A minibinder against a Pseudoalteromonas carrier domain-containing protein

The starting design is a 94-residue helical minibinder that lays its third helix across a carrier domain-containing protein from Pseudoalteromonas, with its first helix in support. All structures and binding outcomes here are computed predictions, and none comes from an assay.

Target sequence: MSLARNIENTIYQTLIEKHGEDITNTINKDESLITAGLLDSMDFITMLMNLENTFDIDIDFEDVDPVSFTAINGLVKLLSEQENA

Starting design: PSPAKRQFLRILMKILNRLTRAFNIVLERLRKAGGNFSDEEIVRELEKEVEKNMKEIDELLEEIDDKKYKKKAKLIVKFFIAFLKKELIKKLNQ

Predicted starting complex, target first:
């Protein structure tokens, strides 16, 4: 299973733990998790730090678009690309 | 995690908690005042409350020994403030 798929699954587990399994049926992966109200600002940063620890990633936030990376697709892309940069 | 990463995370959490308290102060103030606030008015109120804390936040950032983590923390703080603005607008437009 690819790094990107593992990261996405971990994000989904965070959302399931908070909102229940049925949330997966309503997720728009291109909508900000904060704007959608699925995570508050602290929840998101906490999840981000946990993802860094779980996958041994050291995110470089320089040139990061804050709008796009709070959505699942943007976050997965950012984190997966840190290993290849 | 390394000692540098542990220091970074500890200091970062102190800063984010302080910013969260500022967010909650503004949220409660504007809810009690009632009325309809524009996005610009909401953002301005948060910016004013955040500014009251910036000297202490800057001092905390300078306590981070590792230069890479200090830079990372500054960027995360910037993003967190932007996230709080969006969250505040959403909560007040419910």

Binder residues L75, I76, F79, F80 and F83 cover a largely hydrophobic surface that includes target M42, F44, I45, F61 and F69. At one end, binder K68, K71 and K72 form salt bridges with acidic target residues. At the other, binder E87 and K90 reach target S41 and T35, respectively.

The first mutant carries E87H, replacing a glutamate that lies against target D40 and hydrogen bonds to the backbone and side chain of target S41. The predicted outcome for binding is a steep decline. No reliable pose emerges, possibly because histidine cannot reproduce the carboxylate's hydrogen bonds.

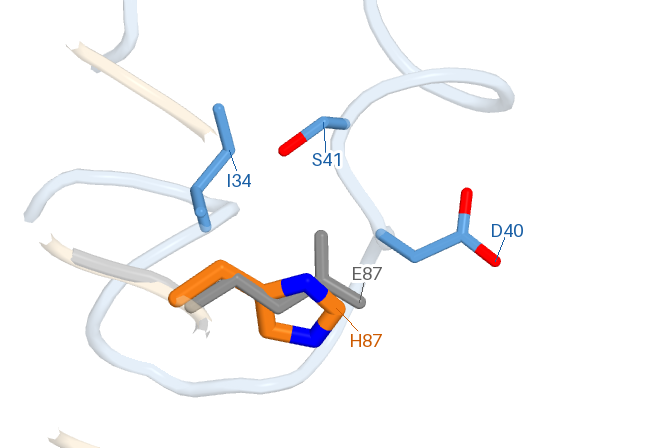
Binder edit E87H is laid onto the earlier pose, with the old side chain gray, the new one orange, and target I34, D40 and S41 blue. Dashes in these pictures mark polar contacts in a single prediction; the text counts only contacts that most of the models share.

In L16E/F83V, the replaced leucine touches target M42 and I45, and the phenylalanine sits among target I34, F44, I45, F69 and T70. This mutant is predicted to bind far worse than the start. Its placement is uncertain. Either a charge beside nonpolar residues or a much smaller side chain at 83 could be responsible.

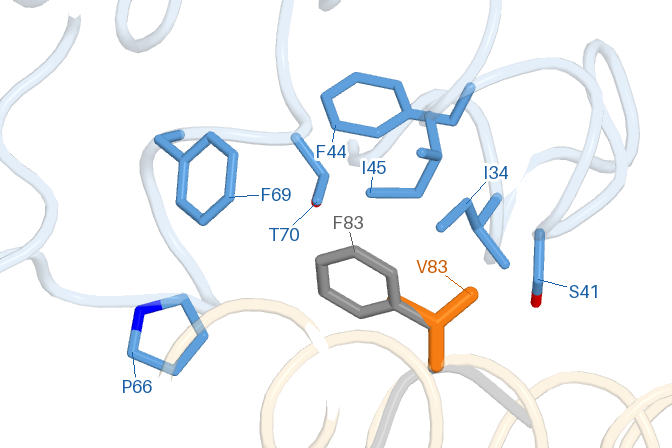
Binder edit F83V is overlaid on the earlier pose among target I34, F44, I45, F69 and T70.

L75Q replaces a leucine resting on target F61. Under this edit, predicted affinity falls sharply. The glutamine only grazes target I59, D60 and F61, the binder shifts, and its K71 loses the salt bridge to target E62. A polar amide is probably a poor substitute for leucine against the aromatic ring.

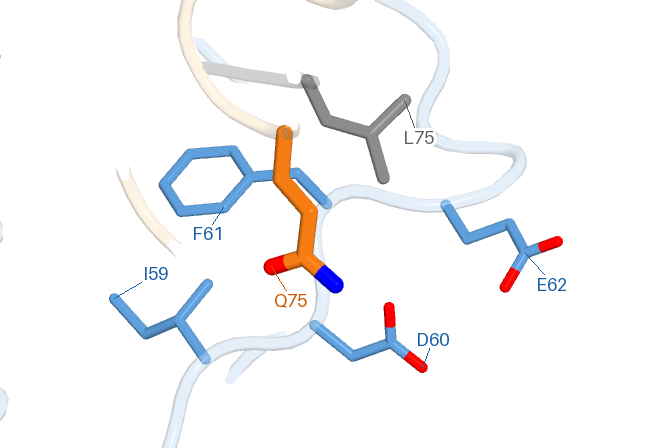
Binder edit L75Q is shown with target I59, D60, F61 and E62.

E87D shortens the acid that meets target D40 and S41. All told, the mutant is expected to bind more weakly. Aspartate keeps the hydrogen bonds to S41 and touches target I34 instead of D40. The retained carboxylate may explain why it suffers less than histidine, although glutamate's reach seems to fit better.

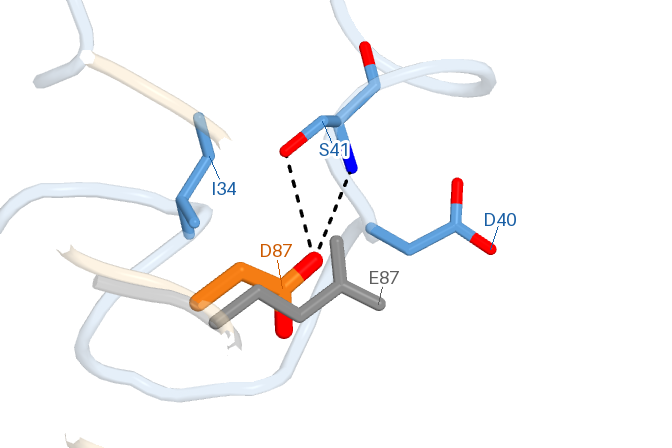
Binder edit E87D appears beside target I34, D40 and S41.

F80N exchanges the ring lying on target S41, M42 and I45 for a small amide. The binder bearing it falls far short of the start in predicted binding. No dependable pose is found, and the likely cost is lost hydrophobic cover at the center of the interface.

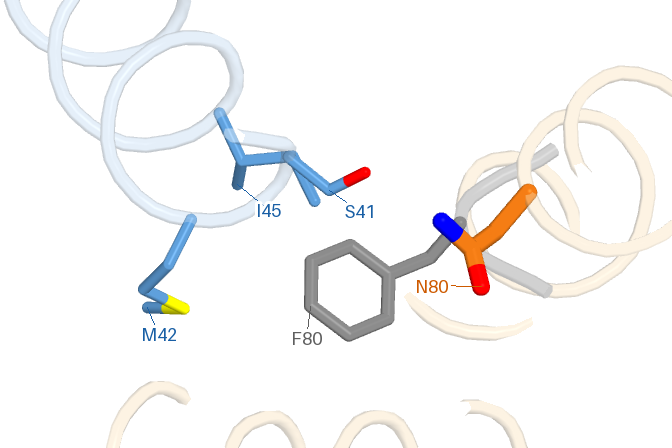
Binder edit F80N is drawn with target S41, M42 and I45.

I76F/K86R changes an isoleucine that contacts target F61 and a lysine that just brushes target T35. The computed result is a large decline in binding. The binder cannot be placed with confidence. Crowding by the new ring is plausible, but its effect cannot be separated from the arginine's.

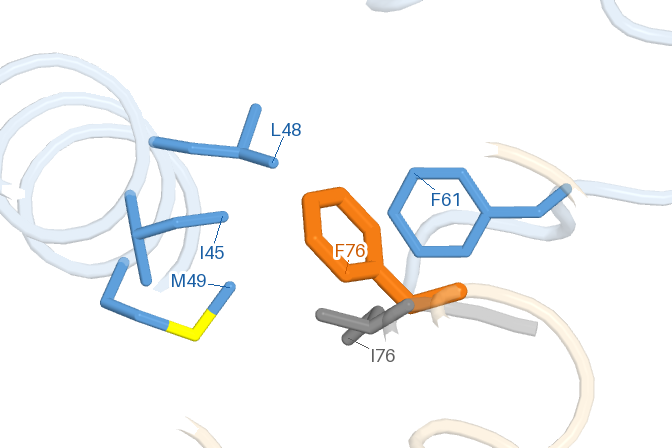
Binder edit I76F is shown near target I45, L48, M49 and F61.

E87R reverses the charge that sits beside target D40 and bonds to S41. This mutant is modelled as binding much worse, with no trustworthy pose. Pairing with D40 looks attractive on paper, but arginine's side chain cannot accept a hydrogen bond from a backbone amide, and that role at S41 probably matters more.

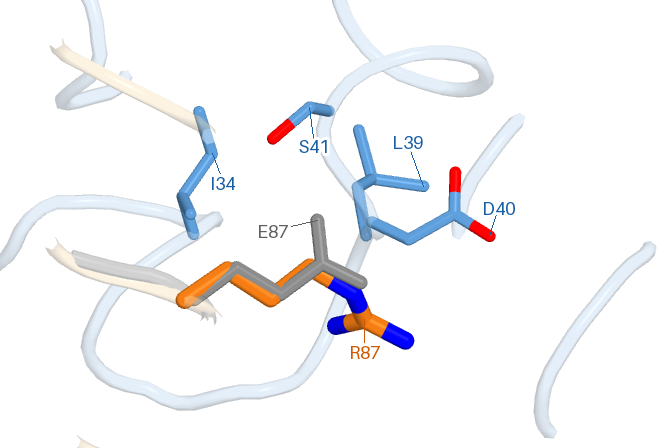
Binder edit E87R is set onto the earlier pose beside target L39, D40 and S41.

K86M replaces the lysine that skims target T35. With this edit, predicted affinity goes up. Methionine settles against target I34, V67 and T70, and this added nonpolar packing apparently outweighs contacts lost by binder L9, L16 and K72. K86M is carried forward in the best design so far.

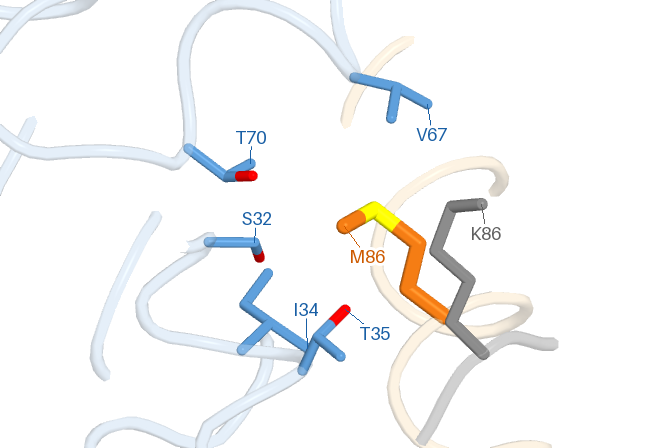
Binder edit K86M appears with target I34, T35, V67 and T70.

F80W/M86N alters both that methionine and the phenylalanine on target S41, M42 and I45. Overall, the mutant is predicted to bind far more weakly than the best design so far. Tryptophan reaches target I34 and F44 but leaves M42, while asparagine retains only target V67. The pose shifts, drawing binder F83 off target S41 and F44. Extra bulk at 80 and reduced packing at 86 may both contribute.

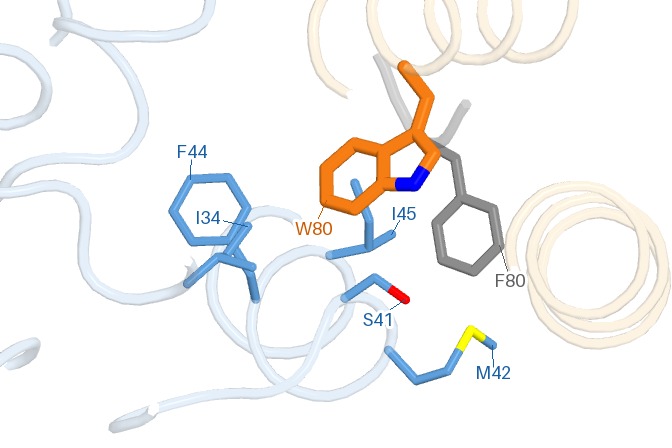
Binder edit F80W is shown among target I34, S41, M42, F44 and I45.

F79Y/K90E changes a phenylalanine on target F61 and P66 and a lysine on target T35. The binder bearing both outperforms the best design so far in predicted binding, and both are kept. Tyrosine hydrogen bonds to the backbone of target F61 and lies against F61 and F69, while glutamate stays on T35. Binder K72 also gains a hydrogen bond to the backbone of target I59. The new bonds or the charge reversal could account for the gain.

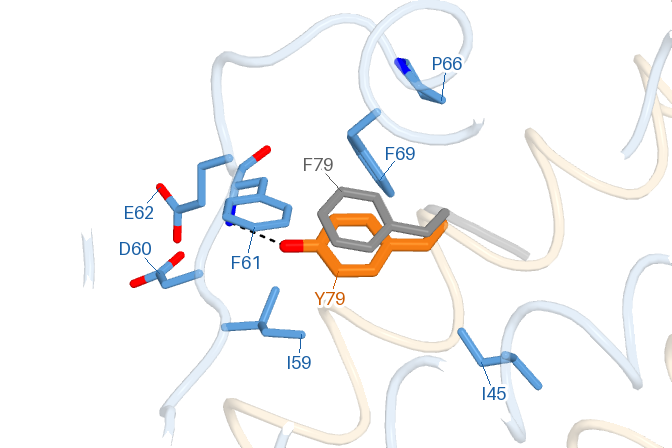
Binder edit F79Y is drawn with target I59, F61, P66 and F69.

L75H/E87Y replaces the leucine now touching target D60 and E62 and the glutamate bonded to target S41. The predicted outcome is a severe loss of binding. No convincing pose remains. Both positions have already proved sensitive, so either edit might suffice.

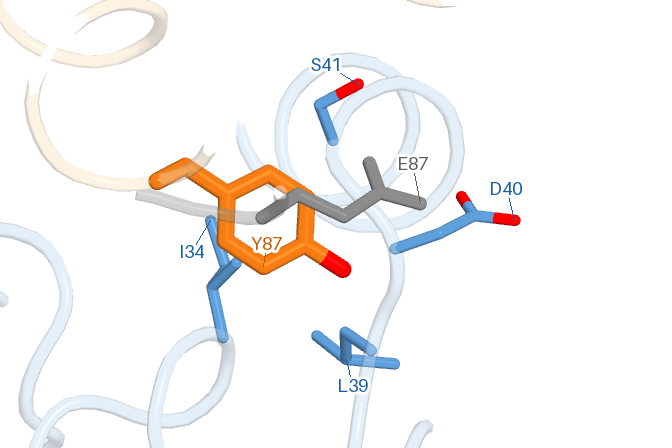
Binder edit E87Y appears beside target I34, L39, D40 and S41.

F83L trims the residue nestled among target I34, S41, F44, I45, F69 and T70. This mutant is expected to bind about as well as the best design so far, and is not adopted. Leucine keeps the backbone hydrogen bond to S41 and packs only against F44, while binder L75 and I76 gain contact with target F61. Such adjustments may offset the missing ring.

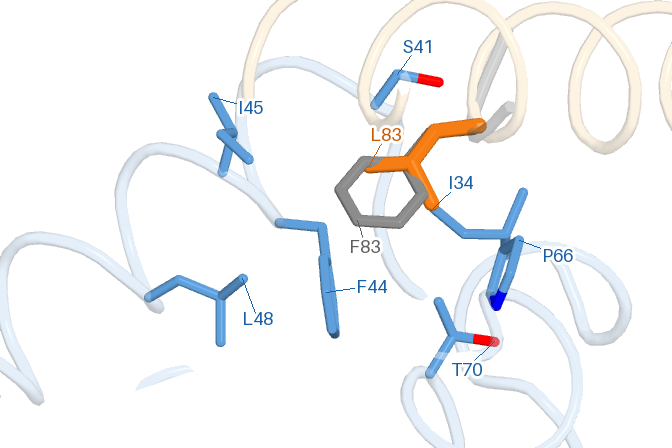
Binder edit F83L is shown with target I34, S41, F44, I45 and T70.

E90A removes the acid resting on target T35. Under this edit, computed affinity holds roughly steady, and E90 stays. Alanine still touches T35, which suggests that the carboxylate itself adds little.

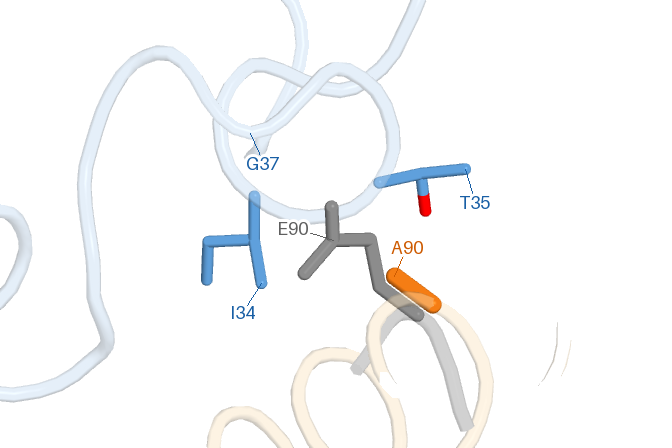
Binder edit E90A is drawn near target I34, T35 and G37.

M13W/L84D changes a first-helix methionine on target M42 and a leucine on target S41. Taken together, the edits make little difference to predicted binding, and neither is kept. Tryptophan extends to target M49, and aspartate trades packing on S41 for an added hydrogen bond to it. Both positions may be tolerant, or opposing effects may cancel.

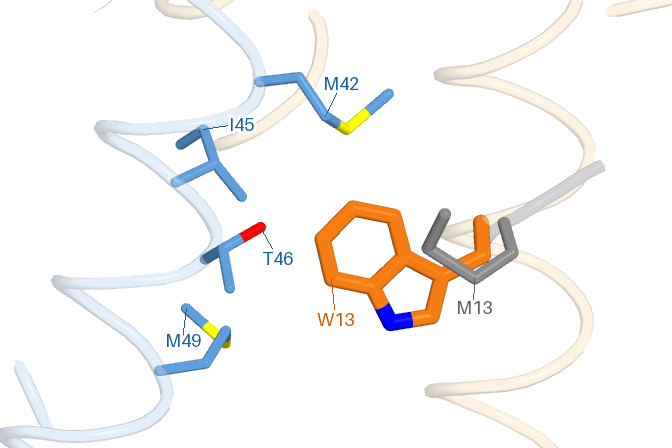
Binder edit M13W appears with target M42, I45, T46 and M49.

L75R/F83W enlarges the leucine beside target D60 and E62 and the phenylalanine in the hollow around target F44. The binder bearing them is predicted to perform far below the best design so far. Its pose is unresolved. Tryptophan may overfill the hollow, or position 75 may need a nonpolar side chain despite its acidic neighbors.

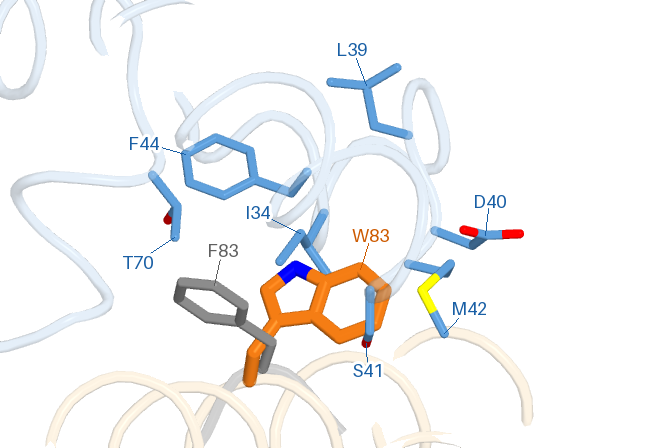
Binder edit F83W is overlaid on the earlier pose among target I34, S41, F44 and T70.

E90K restores the starting lysine in place of the glutamate on target T35. The modelled result is a large drop in binding, without a credible pose. Since alanine is tolerated, shedding lysine may have mattered more in F79Y/K90E than gaining an acid. Yet earlier designs with F79 accommodate K90, and the contacts do not explain the size of this drop.

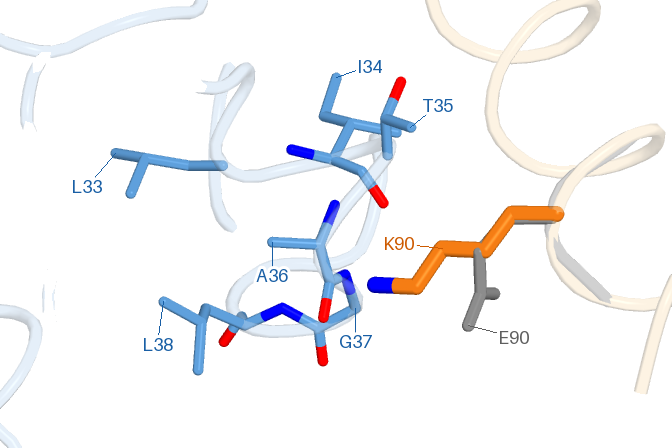
Binder edit E90K is set onto the earlier pose near target I34, T35, A36 and G37.

Y79F/F83L removes the hydroxyl from the tyrosine bonded to the backbone of target F61 and shrinks the phenylalanine in the hollow around target F44. All told, the mutant is predicted to bind more strongly, and both edits are kept. Binder F79 now spreads over target F44, I45, F61, V64, P66 and F69, while L83 touches target S41, F44 and I45. Because F83L alone changes little, phenylalanine appears to beat tyrosine in this setting, perhaps by using room that the leucine frees.

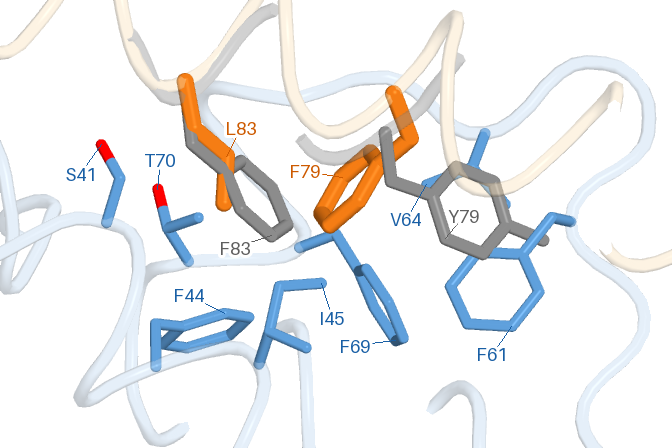
Binder edits Y79F and F83L are shown with target S41, F44, I45, F61, V64 and F69.

This mutant is the best design overall. It differs from the start by F83L/K86M/K90E and is predicted to bind far better, with a confidently modelled interface.

Final design: PSPAKRQFLRILMKILNRLTRAFNIVLERLRKAGGNFSDEEIVRELEKEVEKNMKEIDELLEEIDDKKYKKKAKLIVKFFIALLKMELIEKLNQ

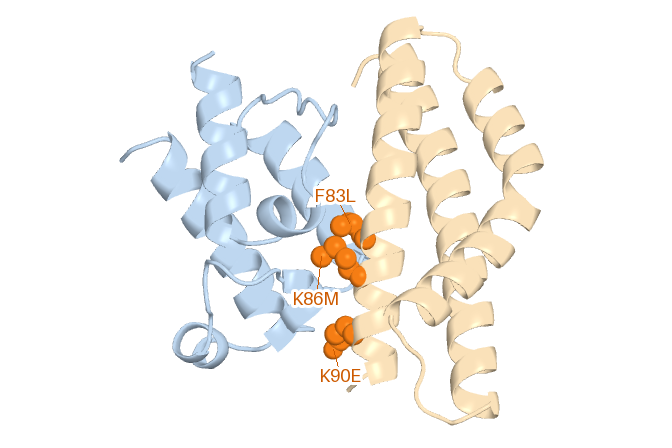
The whole final complex is shown with the target pale blue, the binder pale orange, and the side chains that differ from the start as orange spheres.

Against this target, the predictions favor a helix with a closely fitted hydrophobic face: leucine at binder position 75 and isoleucine at 76 against target F61, phenylalanines at 79 and 80 over the surface around target I45, leucine or phenylalanine at 83, and methionine at 86 toward target I34 and V67. The best combination tried pairs F79 with L83. They also favor glutamate at 87, hydrogen bonded to target S41 despite the like charge of D40, and glutamate or alanine at 90. Binder K68 and K72 keep their salt bridges to the target's acidic edge, though no mutant tests their worth.

The predictions disfavor glutamine at 75, asparagine at 80, every replacement tried at 87, and lysine at 90 alongside Y79. Larger rings at 76, 80 and 83, and valine at 83, also call for caution, although each is tested only together with another edit.